# A nanobody against an F5/8 type C domain

The surface this nanobody covered was built mostly from loops, with a few strand residues alongside, and it mixed aromatic and aliphatic side chains with histidines and charged groups. It belonged to an F5/8 type C domain-containing protein from Diacronema lutheri, and the sequence shown may be just one domain of that protein. Every structure and binding effect described here was inferred by computation, not observed in an experiment.

Target sequence: MSDNLASAENGGQALIATSWDQAHPPEHAIDGDDATFWVTTGMFPQELVVTLPASSAVARVMLRSVGIRRISIHACPTEQPGAYDTVLPETEIADGAGSRQSEVFTVKMEAVRHVKLVIHAGWDHFVAVNDIRLDGRKLD

Starting nanobody: QVQLQESGGGLVQAGGSLRLSCAASGSKISRIIVGWYRQAPGKQREFVAISLYTTTHYAGSVKGRFTISRDNAKNTVYLQMNSLEPEDTAVYYCNVFHDMRFYWGQGTQVTVSA

Residues are numbered sequentially along each chain, not by an antibody scheme. Each mutant was built from the best design so far, called the working design, and compared with it.

## The aromatic patch and neighbouring loops

The takeaway for I33V+T54W+F97M was that predicted binding deteriorated. In the starting nanobody, Ile33 of CDR1 had rested on the target's His24 and Phe37, and Thr54 of CDR2 had made a backbone hydrogen bond to its Asp21. Phe97 of CDR3 had covered a hydrophobic patch formed by the target's Phe37, Val66, Phe126 and Ala128. The mutant could not be placed reliably, so its contacts and the role of each replacement remained unknown.

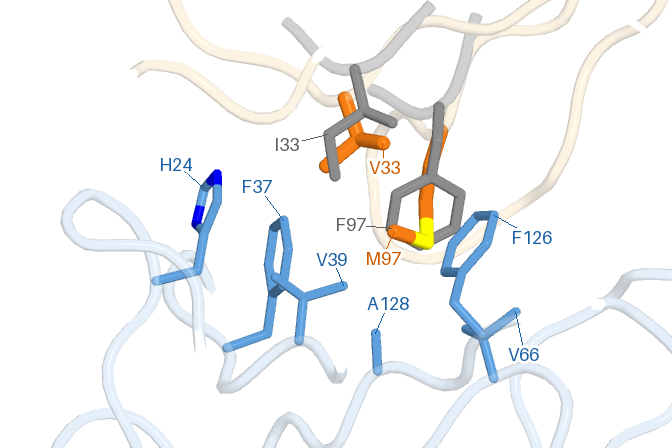
F97M and I33V are shown near the target's His24, Phe37, Val66 and Phe126, with old side chains gray, new ones orange and target residues blue. In every panel, a dashed line is a polar contact in that particular model; the discussion ignores those that don't recur across predictions.

With H57E made in CDR2, recognition of the target was expected to improve greatly. His57 had simply leaned on the target's His125. Glu57 hydrogen-bonded to that histidine and to the backbone of Gly42, while packing against Thr41. A carboxylate is a good hydrogen-bond acceptor, and this one probably bridged the two target loops. Elsewhere, the binder's Arg45 gained a salt bridge to the target's Asp124. This mutant became the working design.

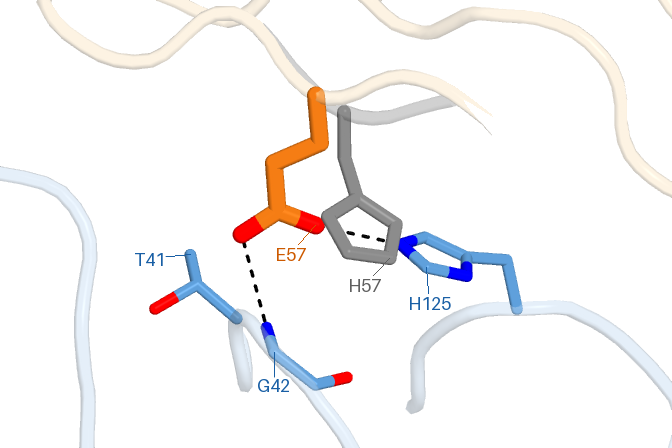
H57E is shown beside the target's Thr41, Gly42 and His125.

After F97L, the modelled affinity was much lower. Leucine still reached the target's Val66 and Phe126 but no longer its Phe37 or Ala128, and the Arg45 salt bridge disappeared. With these neighbours around it, the smaller side chain apparently left too much of the patch uncovered, so Phe97 stayed.

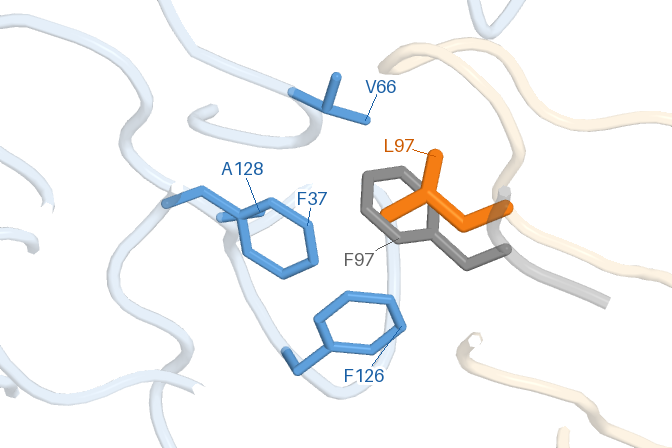
F97L is shown among the target's Phe37, Val66, Phe126 and Ala128.

Computed against the working design, Y53F came out roughly flat for binding. Removing the hydroxyl from this CDR2 residue preserved the backbone hydrogen bond to the target's Asp21 and the packing on Ala23. Contact with the target's Gln22 lapsed, as did the Arg45 salt bridge, suggesting that neither was essential. Tyr53 was retained.

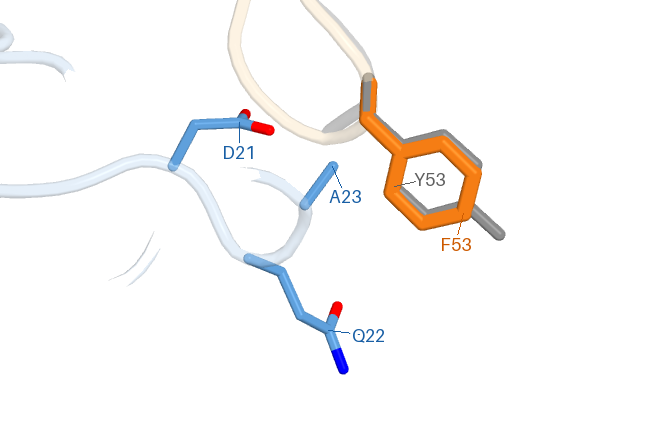
Y53F is shown next to the target's Asp21, Gln22 and Ala23.

## Polar partners around the patch

For E57R, the verdict was a large drop in predicted binding. Arginine packed on the target's His125 and hydrogen-bonded to its backbone, but gave up Thr41 and Gly42. The binder's Thr55 also lost its hydrogen bonds to the target's Asp21. Arginine donates hydrogen bonds where glutamate accepts them, which probably kept it from forming the same bridge.

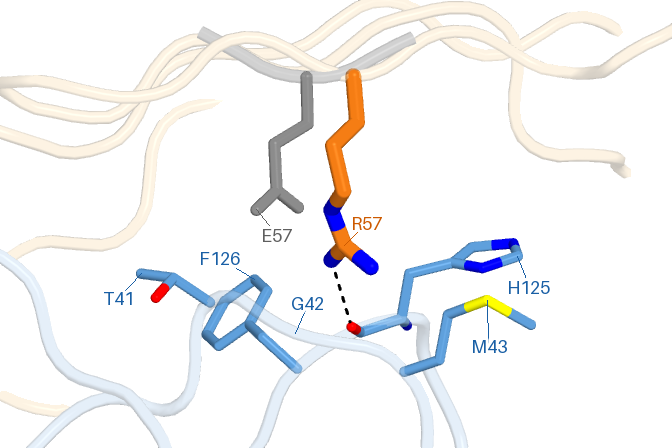
E57R is shown with the target's Thr41, Gly42, Met43, His125 and Phe126.

Making L52K was predicted to weaken recognition. Leu52 had packed on the target's Asp21 and Val39. Lysine kept the former, reached Phe126 and hydrogen-bonded to the backbone of Thr40, but left Val39, and the binder's Tyr53 lost its bond to Asp21. The new hydrogen bond may not have repaid the cost of bringing a charge into partly hydrophobic surroundings.

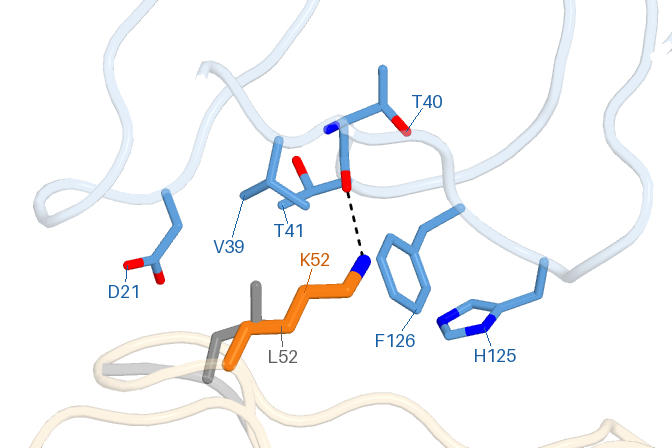
L52K is shown among the target's Asp21, Val39, Thr40 and Phe126.

After M100D in CDR3, the computed affinity was lower. The binder's Met100 had stretched across the target's Phe37, Ser65, Val66, Arg100, Ala128 and Asn130. Aspartate formed a salt bridge with that arginine and a hydrogen bond with Asn130, but its packing shrank to Val66. Broad coverage by a flexible, nonpolar side chain seemed to be worth more than the charge pair.

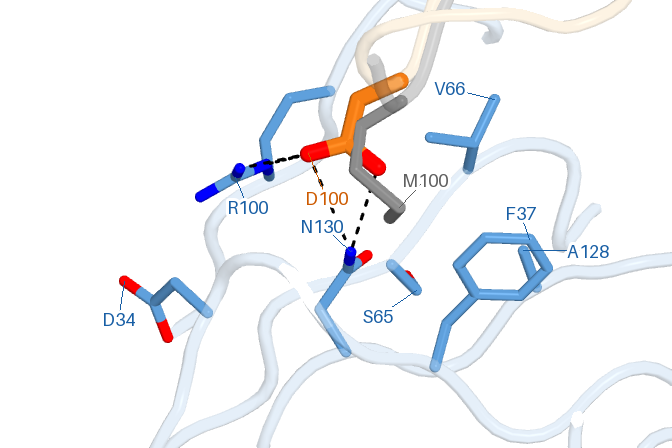
M100D is shown with the target's Phe37, Val66, Arg100 and Asn130.

## CDR2 and the adjoining hydrophobic contacts

Set against the working design, Y53H+T54L+E57I was computed to be strongly negative for binding. His53 and Leu54 kept their backbone bonds to the target's Asp21, but leucine could not replace the side-chain bond from Thr54. Ile57 touched the target's Thr41 without bonding to Gly42 or His125. Losing the glutamate was a plausible cause, though the replacements were not tested separately.

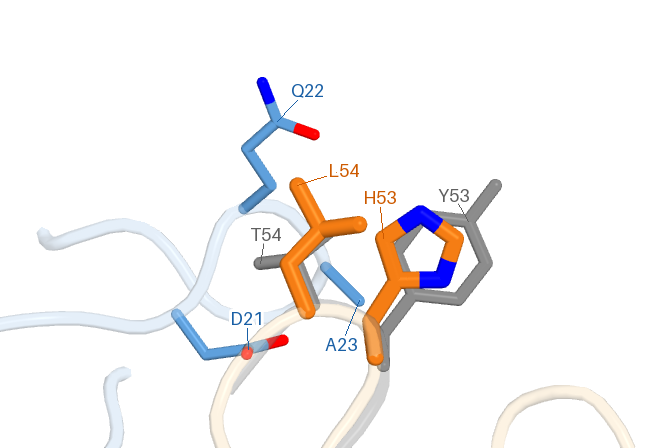
Y53H and T54L are shown along the target's Asp21, Gln22 and Ala23.

The takeaway for Y53G+T54Q+T55R was weaker predicted binding. Gly53 only grazed the target's Asp21, Gln54 found no lasting partner, and Arg55 kept just the packing on the target's Thr41. Both threonines had hydrogen-bonded to Asp21, and those bonds were gone. Placing an arginine near that aspartate did not produce a salt bridge, and the loop as a whole seemed to have loosened its grip.

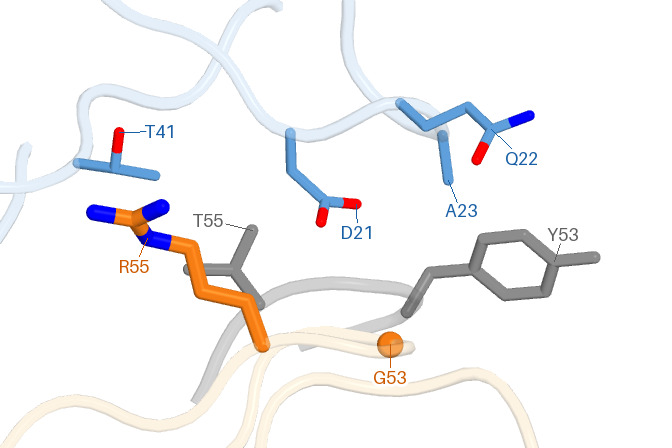
T55R and Y53G are shown near the target's Asp21, Gln22, Ala23 and Thr41.

With I50V+L52W+F102V, recognition was expected to deteriorate sharply. Ile50 had packed on the target's His125 and Phe126, whereas valine hardly reached His125. Trp52 spread onto both of those residues and Thr41, but the binder's Thr55 lost its bonds to Asp21. In CDR3, Val102 gained a backbone hydrogen bond with the target's Gly98 while leaving Val66 and Phe126. The bulky tryptophan may have displaced its neighbours, or the valines may have left gaps.

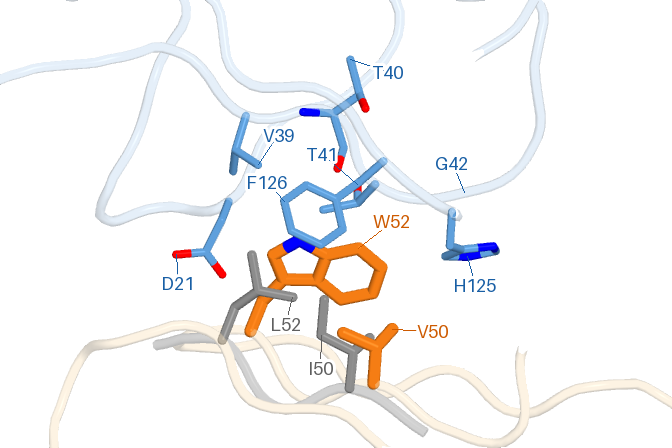
L52W and I50V are shown with the target's Asp21, Val39, Thr41, His125 and Phe126.

After I50N+F97I+F102L, the predicted affinity was far lower. All three original residues had touched the target's Phe126, so making one polar and shrinking the others may have undermined the packing around that ring. This remained a guess, because no dependable binding arrangement emerged for the mutant.

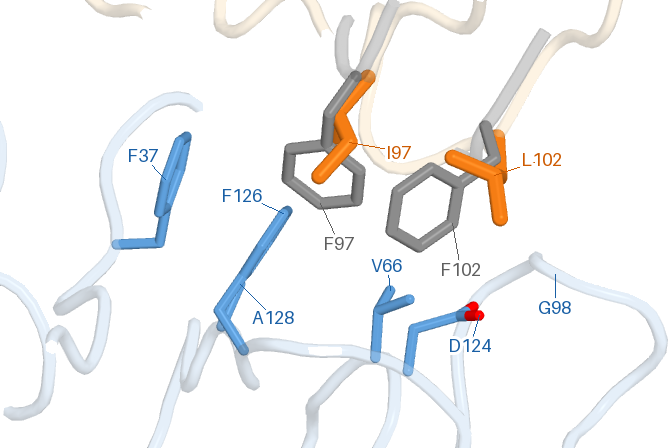
F97I and F102L, laid onto the earlier design's pose, are shown near the target's Phe37, Val66, Gly98 and Phe126.

## The Gly98 loop and the His125 site

R101S, computed against the working design, was negative for binding. Arg101 of CDR3 had only brushed the target's Gly98 and Ser99, and serine brushed Gly98 alone. Such faint contacts did not explain the decline.

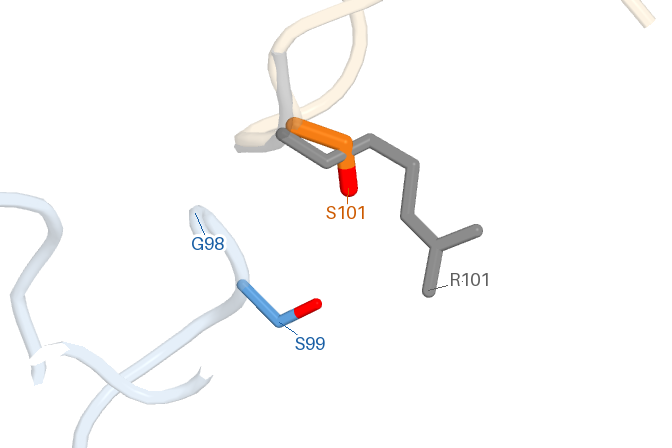
R101S is shown beside the target's Gly98 and Ser99.

The verdict on E57D was that modelled binding worsened. Aspartate kept the negative charge and the hydrogen bond to the target's His125, but reached neither Thr41 nor Gly42. The binder's Ile50 also lost contact with His125. Charge alone was evidently insufficient, and glutamate's extra methylene group probably supplied the length needed to span the site.

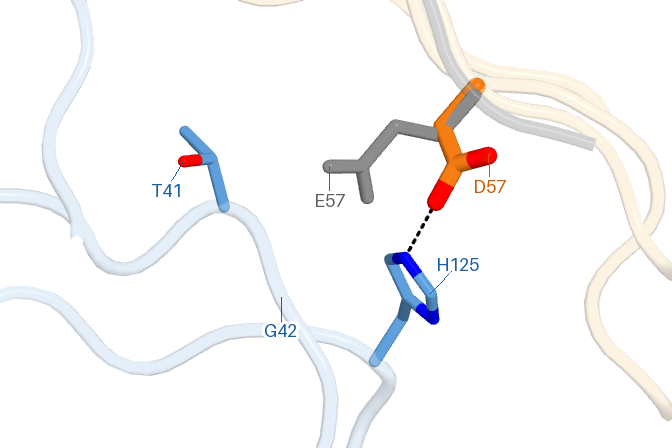
E57D is shown with the target's Thr41, Gly42 and His125.

Introducing R101F was predicted to impair recognition. Phenylalanine packed on the target's Ser99, more closely than arginine had, while the Arg45 salt bridge was lost. Both a small polar residue and a large aromatic one had now fallen short at this position. Arginine's charge or an effect on loop shape may have mattered, but the contacts did not settle it.

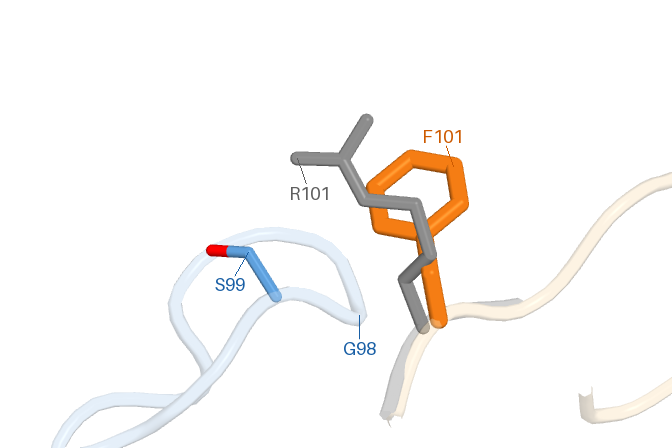
R101F is shown next to the target's Gly98 and Ser99.

After F102L, the expected affinity was higher. Phe102 had packed on the target's Val66, Gly98 and Phe126. Leucine stayed against the latter two and added a backbone-to-backbone hydrogen bond with Gly98. The smaller side chain may have let the main chains approach while preserving hydrophobic contact. Val102 had made the same bond in an unfavorable combination, so that bond alone was no guarantee. F102L joined H57E in the working design.

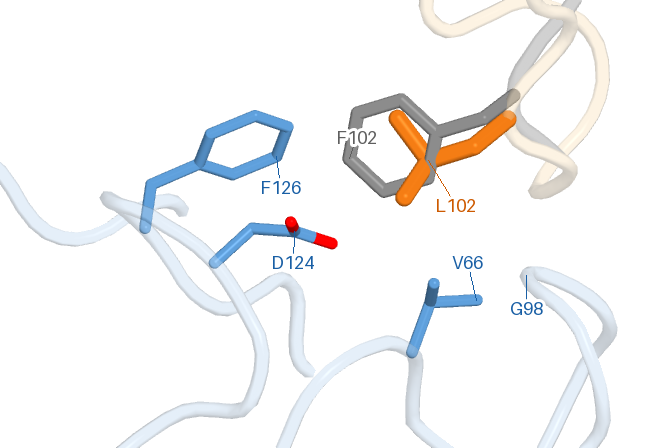
F102L is shown with the target's Val66, Gly98, Asp124 and Phe126.

## CDR2 and CDR3 around Phe126

Compared with the working design, L52F+Y53P+F97L was computed to be positive for binding. Phe52 kept the target's Asp21 and Val39 and extended to Thr41 and Phe126. Pro53 nestled against the target's Asp21, Ala23 and His24, where tyrosine had by then touched only Ala23. Leu97 covered the target's Phe37, Val66 and Phe126, and the binder's Thr54 gained a hydrogen bond to the backbone of Gln22.

F97L alone had been strongly unfavorable in an earlier background, where it missed Phe37. A larger residue at binder position 52 and a stiffer CDR2 may have accommodated it here, but no single replacement could be credited. All three were carried forward.

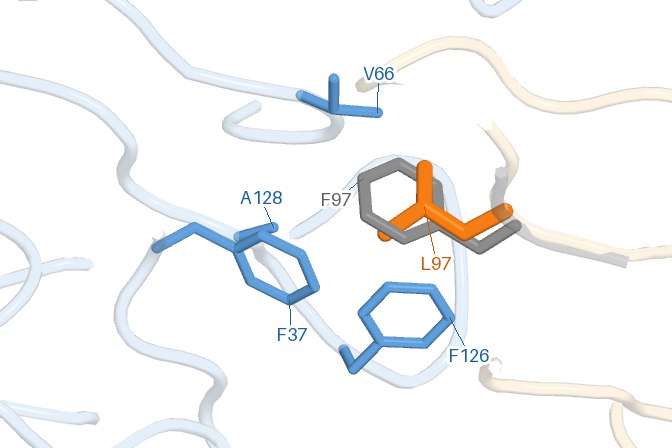
F97L is shown among the target's Phe37, Val66, Phe126 and Ala128.

The takeaway for E57R+L97R+L102Q was a steep fall in predicted binding. Arg57 again abandoned the target's Thr41 and Gly42. Arg97 formed a salt bridge with the target's Asp124 but left Phe37 and Val66, and Gln102 had no persistent contact. The new salt bridge apparently could not offset these combined losses, and the working design stood.

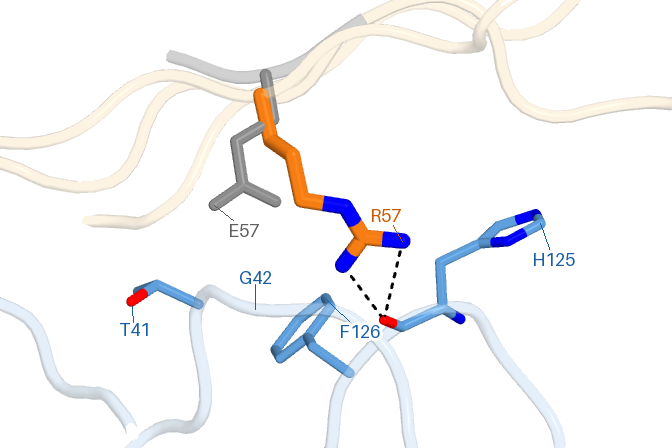
E57R is shown beside the target's Thr41, Gly42, His125 and Phe126.

## The interface as a whole

The best design overall carried L52F+Y53P+H57E+F97L+F102L. It was predicted to bind far better than the starting nanobody, and its interface was modelled with confidence.

Final nanobody: QVQLQESGGGLVQAGGSLRLSCAASGSKISRIIVGWYRQAPGKQREFVAISFPTTTEYAGSVKGRFTISRDNAKNTVYLQMNSLEPEDTAVYYCNVLHDMRLYWGQGTQVTVSA

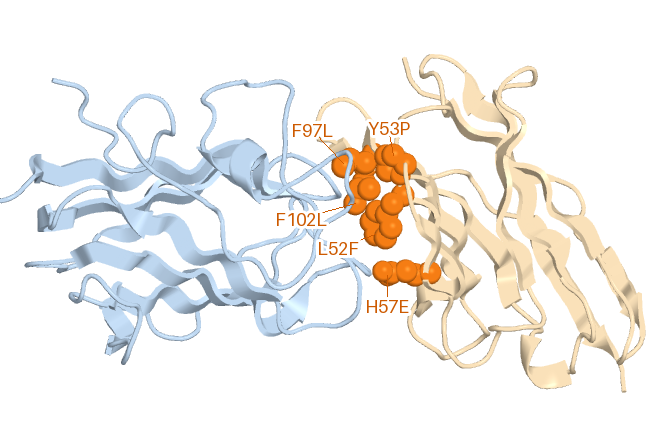
The whole final complex is shown with the target pale blue, the binder pale orange and the side chains that differ from the start as orange spheres.

The predictions favored hydrophobic cover over the target's Phe37, Val39, Val66 and Phe126, supplied by the binder's Ile33, Ile50, Phe52, Leu97 and Met100. Side-chain size depended on context, since leucine at position 97 was favored only in a design that also had Phe52, Pro53 and Leu102.

Around that core, the clearest preference was for glutamate at binder position 57, an acceptor long enough to link the target's Gly42 backbone with His125. The models also favored keeping Thr54 and Thr55 to hydrogen-bond with the target's Asp21, and placing leucine at position 102 against its Gly98. Arginine was preferred at binder position 101, for reasons that stayed unclear.

The predictions argued against shortening Glu57 or reversing its charge, stripping the CDR2 threonines, and putting charged side chains at binder positions 52 or 100, and probably 97. On this surface, a new salt bridge or hydrogen bond was not predicted to pay off when it came at the expense of established hydrophobic packing.